# A helical minibinder against the mercuric resistance operon regulatory protein

The starting design is a 74-residue minibinder that lays its first two helices against the bacterial mercuric resistance operon regulatory protein.

Target sequence: MRTGELARQAGVNIETLRYYERRGLLPAPERAANGYRVYNSTALDRIRFIKRAQGLGFSLEEIEELMSLRPAKGRQRQRVRHIAESKLSTIESKLAELESIRAALRQLVADCEHGCDEADCPIIEALSEPGKLPCHLDQPKQEASDS

Starting binder: MSDEFVDIVFEAASYLDDKFGVNATEFMDRSLNAPDPDETLARQLERAVRRFGDREVRRFLRRIRRYIRRRRAQ

The predicted pose of the binder on its target:
């Protein structure tokens, strides 16, 4: 299939295919006699693999490693498991942080429902003073879910 | 679409993915598929500066703003 058809079937922009080739995530395609790029079904499967892995939160660097380990047999299977376990640990930490944020906000909203004066607003007080919120809210940047 | 714009998209997406785990495909496709791709990329980078405060992200933002100014002057 040609570049435009691959992009359409994979649900990505044509320039994104250029990026995957440049990054080494797609092998160089074969060329037809007229010089056009020709992709096979393996290229589509690779893009779908990349998109699924990104949906789980893997970086492109991690995806490159995962792809280099296919088929994962023997020691390669253990390495794949290690990469996935590391990602799972990161996700579990983010869940715990989100649960802590949720708990803090629930408490602040509940405290605010008493209709206190502005001087006693617990939401403004917590945001205005360092150390009033869970300490992980003062931490450096987290992985972005939107851009 | 100019090679300069595409290079900014690719470099920013790669950097944000590598350092902050931003989904590079979604980042690129958001601007590349927008009716105003360079303005959309600028807005994406403005949000990233606010979220991450990263020096290199600010440099990408300056690059796309310069690109937009040059394009408008032509």
């Amino acid at each position: 299939m040609r570049t435009g058809e691959l992009a359409r079937q994979a649900g990505v922009n044509i320039e994104t295919l250029r990026y995957y080739e440049r990054r080494g995530l797609l092998p160089a395609p074969e060329r037809a006699a007229n010089g056009y790029r020709v992709y096979n079904s393996t290229a589509l499967d690779r893009i779908r693999f990349i998109k699924r892995a990104q949906g789980l939160g893997f970086s492109l660097e991690e995806i490159e490693e995962l792809m280099s380990l296919r088929p994962a047999k023997g020691r390669q299977r253990q390495r794949v498991r290690h990469i996935a376990e590391s990602k799972l640990s990161t996700i579990e930490s983010k869940l715990a942080e989100l649960e802590s944020i949720r708990a803090a906000l629930r408490q602040l909203v509940a405290d605010c429902e008493h209709g206190c004066d502005e001087a006693d607003c617990p939401i403004i007080e917590a945001l205005s003073e360092p150390g009033k919120l869970p300490c992980h809210l003062d931490q450096p940047k987290q992985e972005a879910s939107d851009s | 679409m100019s090679d300069e714009f595409v290079d900014i998209v690719f470099e920013a997406a790669s950097y944000l993915d590598d350092k902050f785990g931003v989904n590079a495909t979604e980042f690129m496709d958001r601007s590349l598929n927008a009716p105003d791709p360079d303005e959309t990329l600028a807005r994406q980078l403005e949000r990233a500066v606010r979220r991450f405060g990263d020096r290199e992200v600010r440099r990408f933002l300056r690059r796309i703003r310069r690109y937009i100014r040059r394009r408008r002057a032509q």

On the binder's first helix, Phe10 rests against target Glu15, Tyr19 and Arg22, while Asp17 meets target Ser59 and Leu60. On its second, Thr25 hydrogen-bonds to target Tyr20 and Gln54, and Asp29, Leu32 and Asn33 gather around target Asn13.

Every structure and binding outcome here comes from computation, not experiment. All swaps are in the binder, and each variant is compared with its parent sequence, the best design so far.

## The aspartates at 17 and 29

Asp17 touches target Ser59 and Leu60 and hydrogen-bonds to the Leu60 backbone, while third-helix Phe52 grazes target Lys141 and Gln142. Does glutamine in place of Asp17, with glycine in place of Phe52, make a better or a worse binder?

A far worse one, by prediction, with no reliable placement on the target. Glutamine may be too long, or glycine may loosen its helix; the effects cannot be separated.

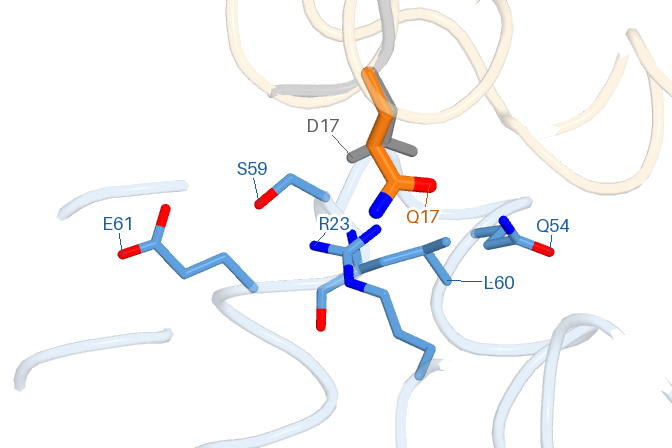
Glutamine (orange) in place of Asp17 (gray), overlaid on the parent's pose, with target Ser59 and Leu60 in blue. Each close-up shows one of several predicted models, with close polar atoms joined by dashes; the text follows the consensus of the predictions, so the two can differ.

Asp29 touches target Val12 and hydrogen-bonds to Thr16 and the Asn13 backbone; binder Asn33 also bonds to Asn13. What's the verdict on asparagine in place of Asp29 plus aspartate in place of Asn33?

Unfavourable, with weaker predicted binding. The hydrogen bonds persist, but the Val12 contact goes. The location of the negative charge may matter, though either swap could be responsible.

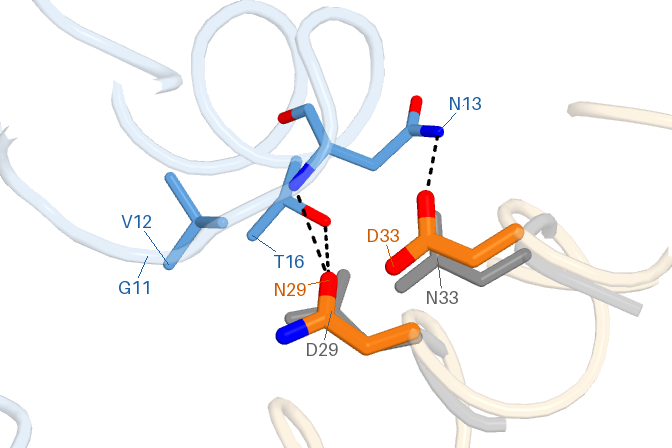
Asparagine at 29 and aspartate at 33, beside target Val12, Asn13 and Thr16.

Is the variant with histidine in place of Asp17, the partner of target Ser59 and Leu60, worse at binding than the parent sequence?

Yes, it is predicted to be far worse, and its position becomes uncertain. A bulky ring probably cannot reproduce aspartate's close approach to the Leu60 backbone.

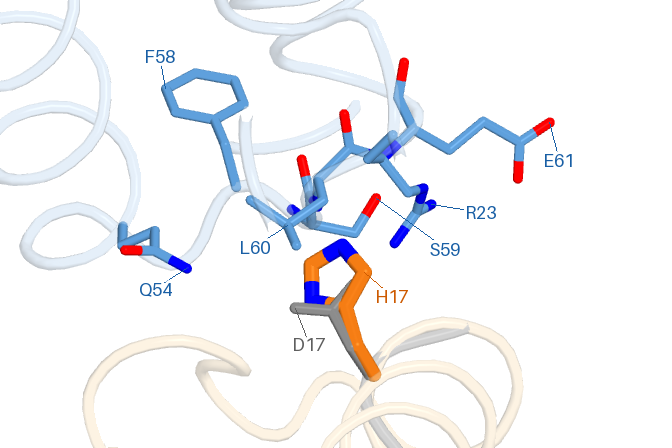
Histidine at 17, overlaid on the parent's pose near target Ser59 and Leu60.

Asp29 meets target Val12, Asn13 and Thr16, and Phe52 skims the target's tail. Does glutamate in place of Asp29, with proline in place of Phe52, help or hurt?

Neither; predicted binding stays comparable, and the parent sequence stands. Glu29 keeps the hydrogen bonds and leans on Val12 and Asn13, while Pro52 makes no lasting contact. The site seems to accept a longer acid.

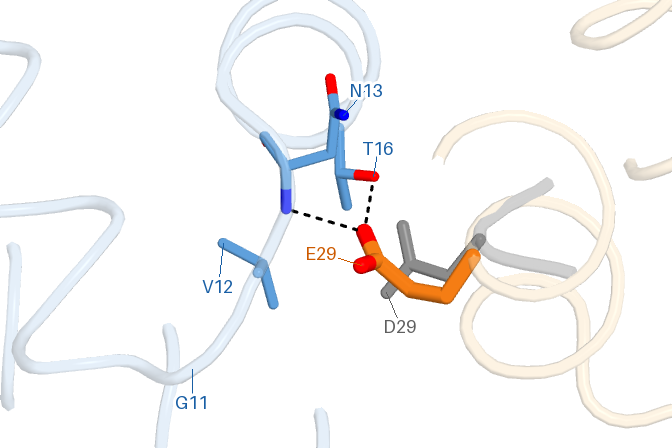
Glutamate at 29, beside target Val12, Asn13 and Thr16.

## The first helix and the outlying third

Asp7 forms a salt bridge with target Arg22. What's the verdict on glutamate in its place?

Favourable: predicted binding improves, and Glu7 is carried forward. The salt bridge remains, so the contacts show no clear cause, though extra reach may ease the pairing.

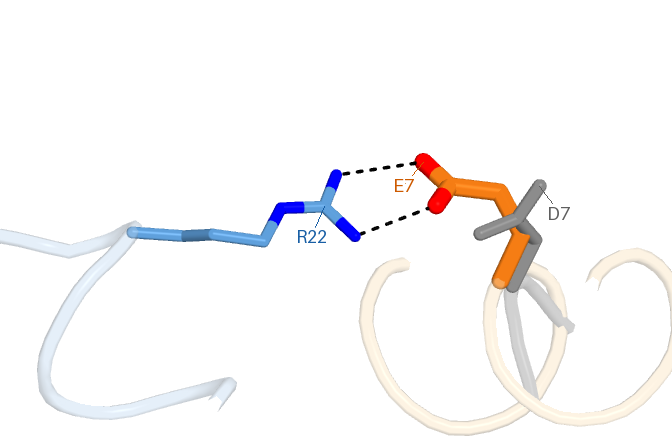
Glutamate at 7, beside target Arg22.

Ser14 now hydrogen-bonds to target Tyr19. Is the variant with valine in place of Ser14 worse than the parent sequence?

Yes, its computed binding is weaker. Valine only brushes target Tyr19 and Arg23, while binder Phe10 and Asp17 lose their packing against target Arg22 and Leu60, respectively. A branched side chain without a hydroxyl may disturb how the helix sits.

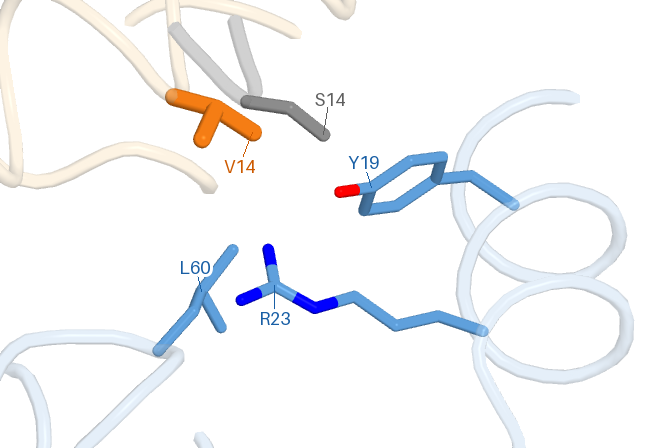
Valine at 14, near target Tyr19, Arg23 and Leu60.

Phe10 lies against target Glu15, Tyr19 and Arg22; third-helix Arg47 has no stable partner in this parent. Does leucine in place of Phe10, with lysine in place of Arg47, make a better or a worse binder?

A much worse one, as modelled, with no dependable bound arrangement. Losing the broad aromatic ring is a plausible cause, but that swap is not tested alone.

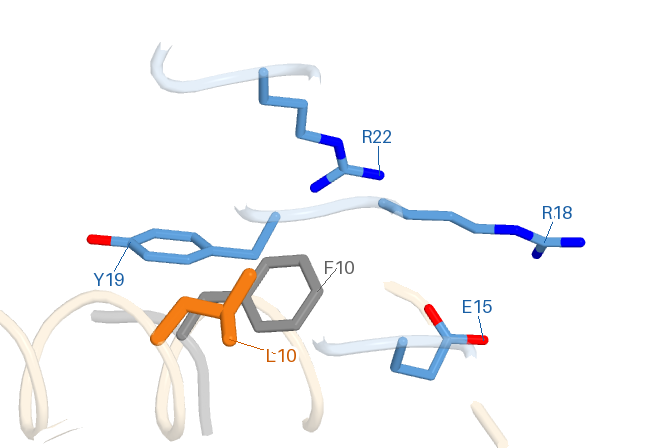
Leucine at 10, among target Glu15, Arg18, Tyr19 and Arg22.

Phe52 currently rests on target Glu143 and Ala144. What's the verdict on tyrosine in its place?

Neutral. Predicted binding is essentially unchanged, and Phe52 stays. Tyrosine touches target Gln142 instead, and such shifting contacts suggest that the tail contributes little.

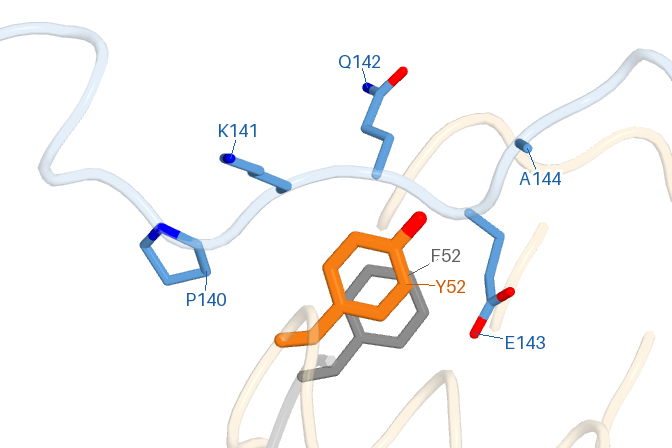
Tyrosine at 52, near target Gln142, Glu143 and Ala144.

Ser14 bonds to target Tyr19, and Asp17 to the target's Leu60 backbone. Is the variant with leucine in place of Ser14 and isoleucine in place of Asp17 worse than the parent sequence?

Yes, far worse in the prediction, which finds no trustworthy fit. Both swaps add bulk and remove a hydrogen-bonding group, so either could be at fault.

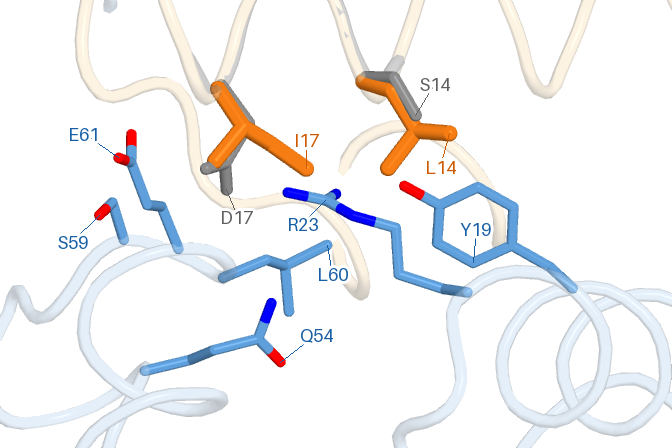
Leucine at 14 and isoleucine at 17, overlaid on the parent's pose near target Tyr19 and Leu60.

Does serine in place of Asp17, which contacts target Ser59 and Leu60, strengthen or weaken binding?

Neither; it is computed to be comparable, and Asp17 stays. Serine keeps the packing and backbone hydrogen bond at Leu60, and binder Ser14 gains a bond to target Arg23. A short, polar side chain appears to matter more here than charge.

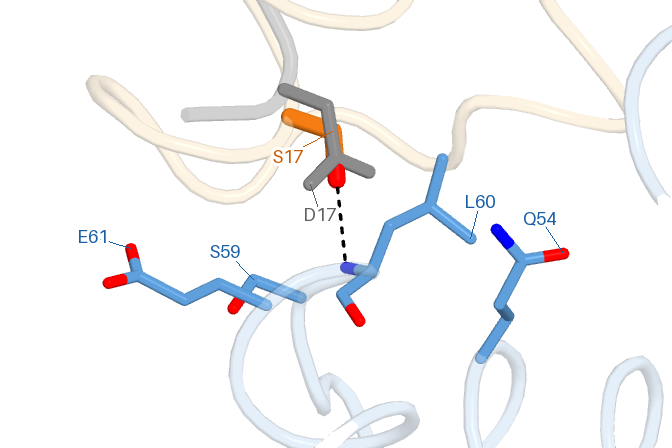
Serine at 17, beside target Ser59 and Leu60.

## The edges of the interface

Asp18 forms a salt bridge with target Arg23 but sits near the like-charged target Glu61; second-helix Arg30 has no persistent contact. What's the verdict on threonine in place of Asp18 plus asparagine in place of Arg30?

Favourable: modelled binding improves, and both swaps are kept. Neither new residue holds onto the target, and binder Ser14 loses its bond to target Tyr19. Charge effects are possible, but the contacts do not explain the gain.

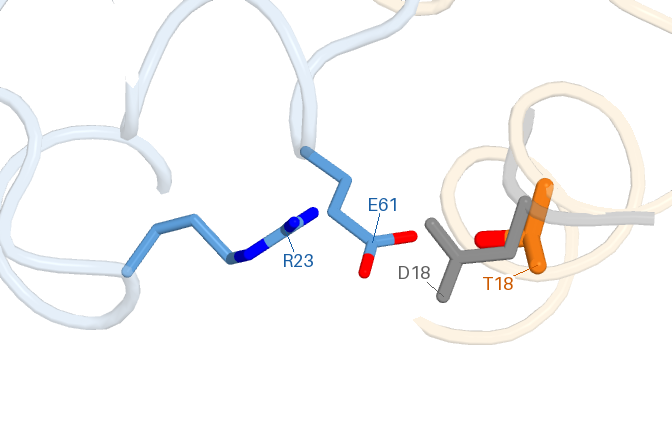
Threonine at 18, near target Arg23 and Glu61.

First-helix Val6 leans on target Glu15. Is the variant with leucine in place of Val6 worse than the parent sequence?

No, it is predicted to be about equivalent, and Val6 stays. Leucine also touches Glu15, and binder Ser14 and Asn23 gain hydrogen bonds to target Tyr19 and Gln54, respectively, without evident benefit. Either aliphatic side chain seems adequate.

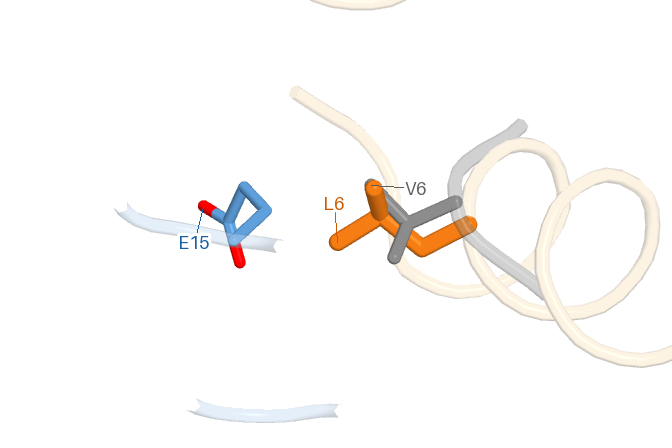
Leucine at 6, beside target Glu15.

Second-helix Leu32 rests against target Asn13 and Glu15. Does phenylalanine in its place make a better or a worse binder?

A better one, by prediction, and Phe32 joins the parent sequence. It touches the same residues, perhaps covering them more fully with its flat ring.

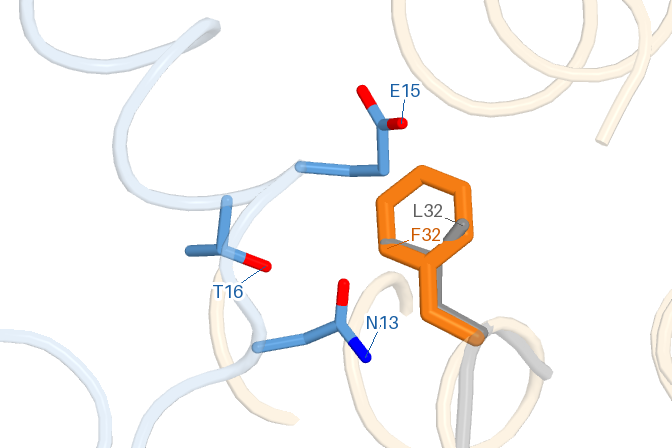
Phenylalanine at 32, beside target Asn13, Glu15 and Thr16.

## Charged positions across the binding face

Glu7 pairs with target Arg22, and Phe10 nestles among target Glu15, Arg18, Tyr19 and Arg22. What's the verdict on aspartate in place of Glu7 plus lysine in place of Phe10?

Unfavourable, with far weaker predicted binding and no credible placement. Aspartate undoes an earlier gain, while lysine replaces the ring with a positive charge that the arginines probably repel. Their shares of the loss are unknown.

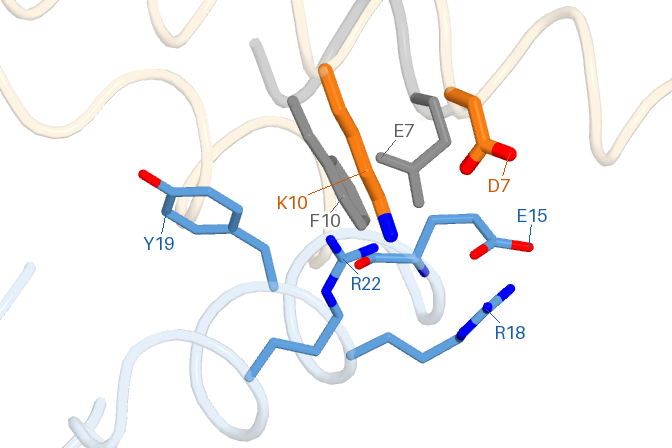
Aspartate at 7 and lysine at 10, overlaid on the parent's pose near target Arg18, Tyr19 and Arg22.

Asp29 still engages target Val12, Asn13 and Thr16. Is the variant with only asparagine in place of Asp29 worse than the parent sequence?

Yes, it is expected to bind more weakly. Those contacts all survive, and binder Thr25 even gains a backbone hydrogen bond with target Gln54. Since the shape is so similar, the negative charge likely strengthens the bonds at position 29, consistent with glutamate being tolerated.

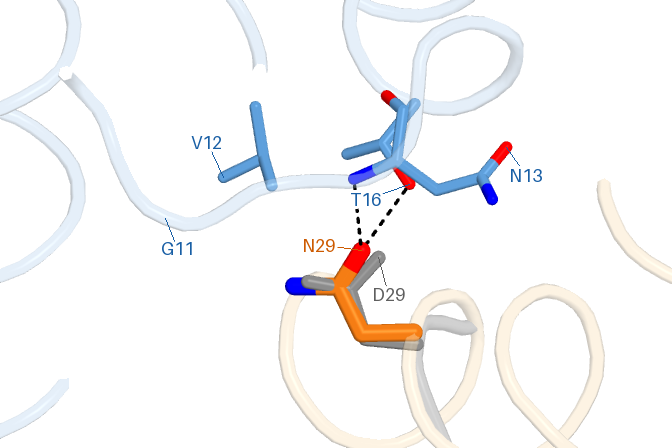
Asparagine at 29, beside target Val12, Asn13 and Thr16.

Thr18 has no regular partner on the target. Does aspartate in its place help or hurt?

Neither; modelled binding stays comparable, and Thr18 remains. Aspartate again lies near target Glu61, and binder Ser14 regains its bond to target Tyr19. This cautions against crediting threonine alone for the earlier paired gain.

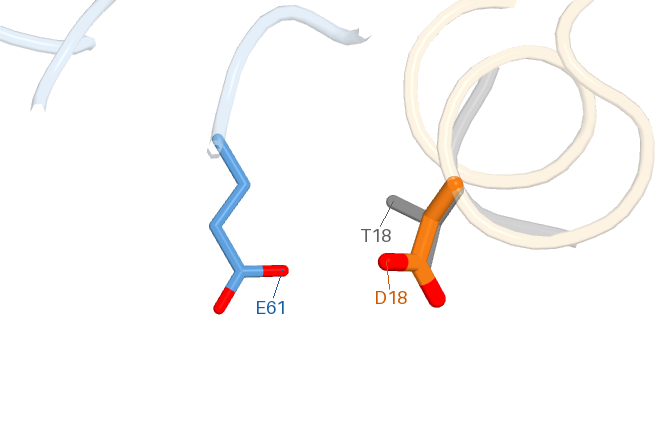
Aspartate at 18, near target Glu61.

Asp17 bonds to the target backbone at Leu60, and Asp29 to target Asn13 and Thr16. What's the verdict on isoleucine in place of Asp17 plus threonine in place of Asp29?

Unfavourable: predicted binding is far weaker, with no convincing bound structure. Isoleucine's side chain cannot hydrogen-bond and threonine lacks the charge, so both may contribute.

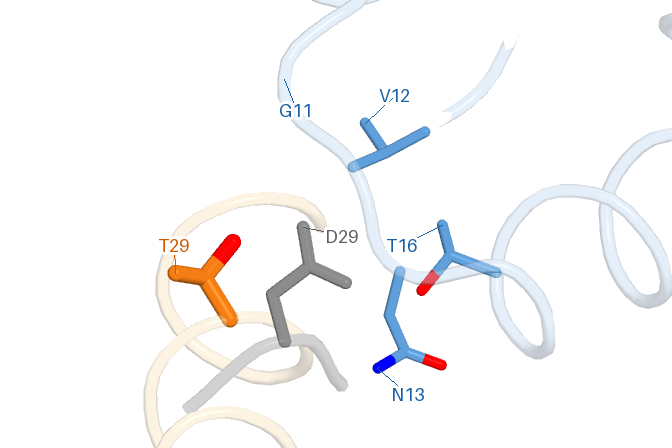
Threonine at 29, overlaid on the parent's pose near target Val12, Asn13 and Thr16.

## The whole interface

The best design carries Glu7, Thr18, Asn30 and Phe32. It is predicted to bind far better than the start, with a confidently modelled interface.

Its sequence: MSDEFVEIVFEAASYLDTKFGVNATEFMDNSFNAPDPDETLARQLERAVRRFGDREVRRFLRRIRRYIRRRRAQ

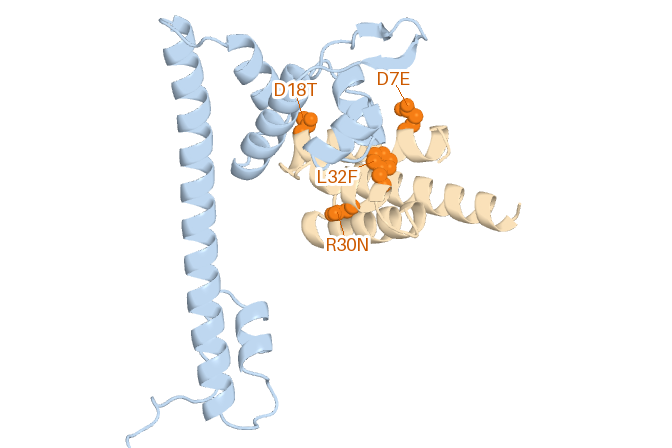
The final complex, with the target pale blue, the binder pale orange and side chains that differ from the start as orange spheres.

On the binder's first helix, the predictions favour glutamate at 7 for target Arg22, serine over valine at 14, and a short hydrogen-bonding residue, aspartate or serine, at 17 for the target's Leu60 backbone. Phe10 appears worth keeping, although it is only ever replaced alongside another swap.

On the second helix, they favour an acid at 29 and phenylalanine at 32, both beside target Asn13. Binder Ala24, Thr25 and Met28 also make contact but go untested, while positions 6, 18 and 52 seem tolerant.

The predictions argue against bulky or greasy residues at 14 and 17, a neutral amide at 29 and, less certainly, giving up the aromatic ring at 10.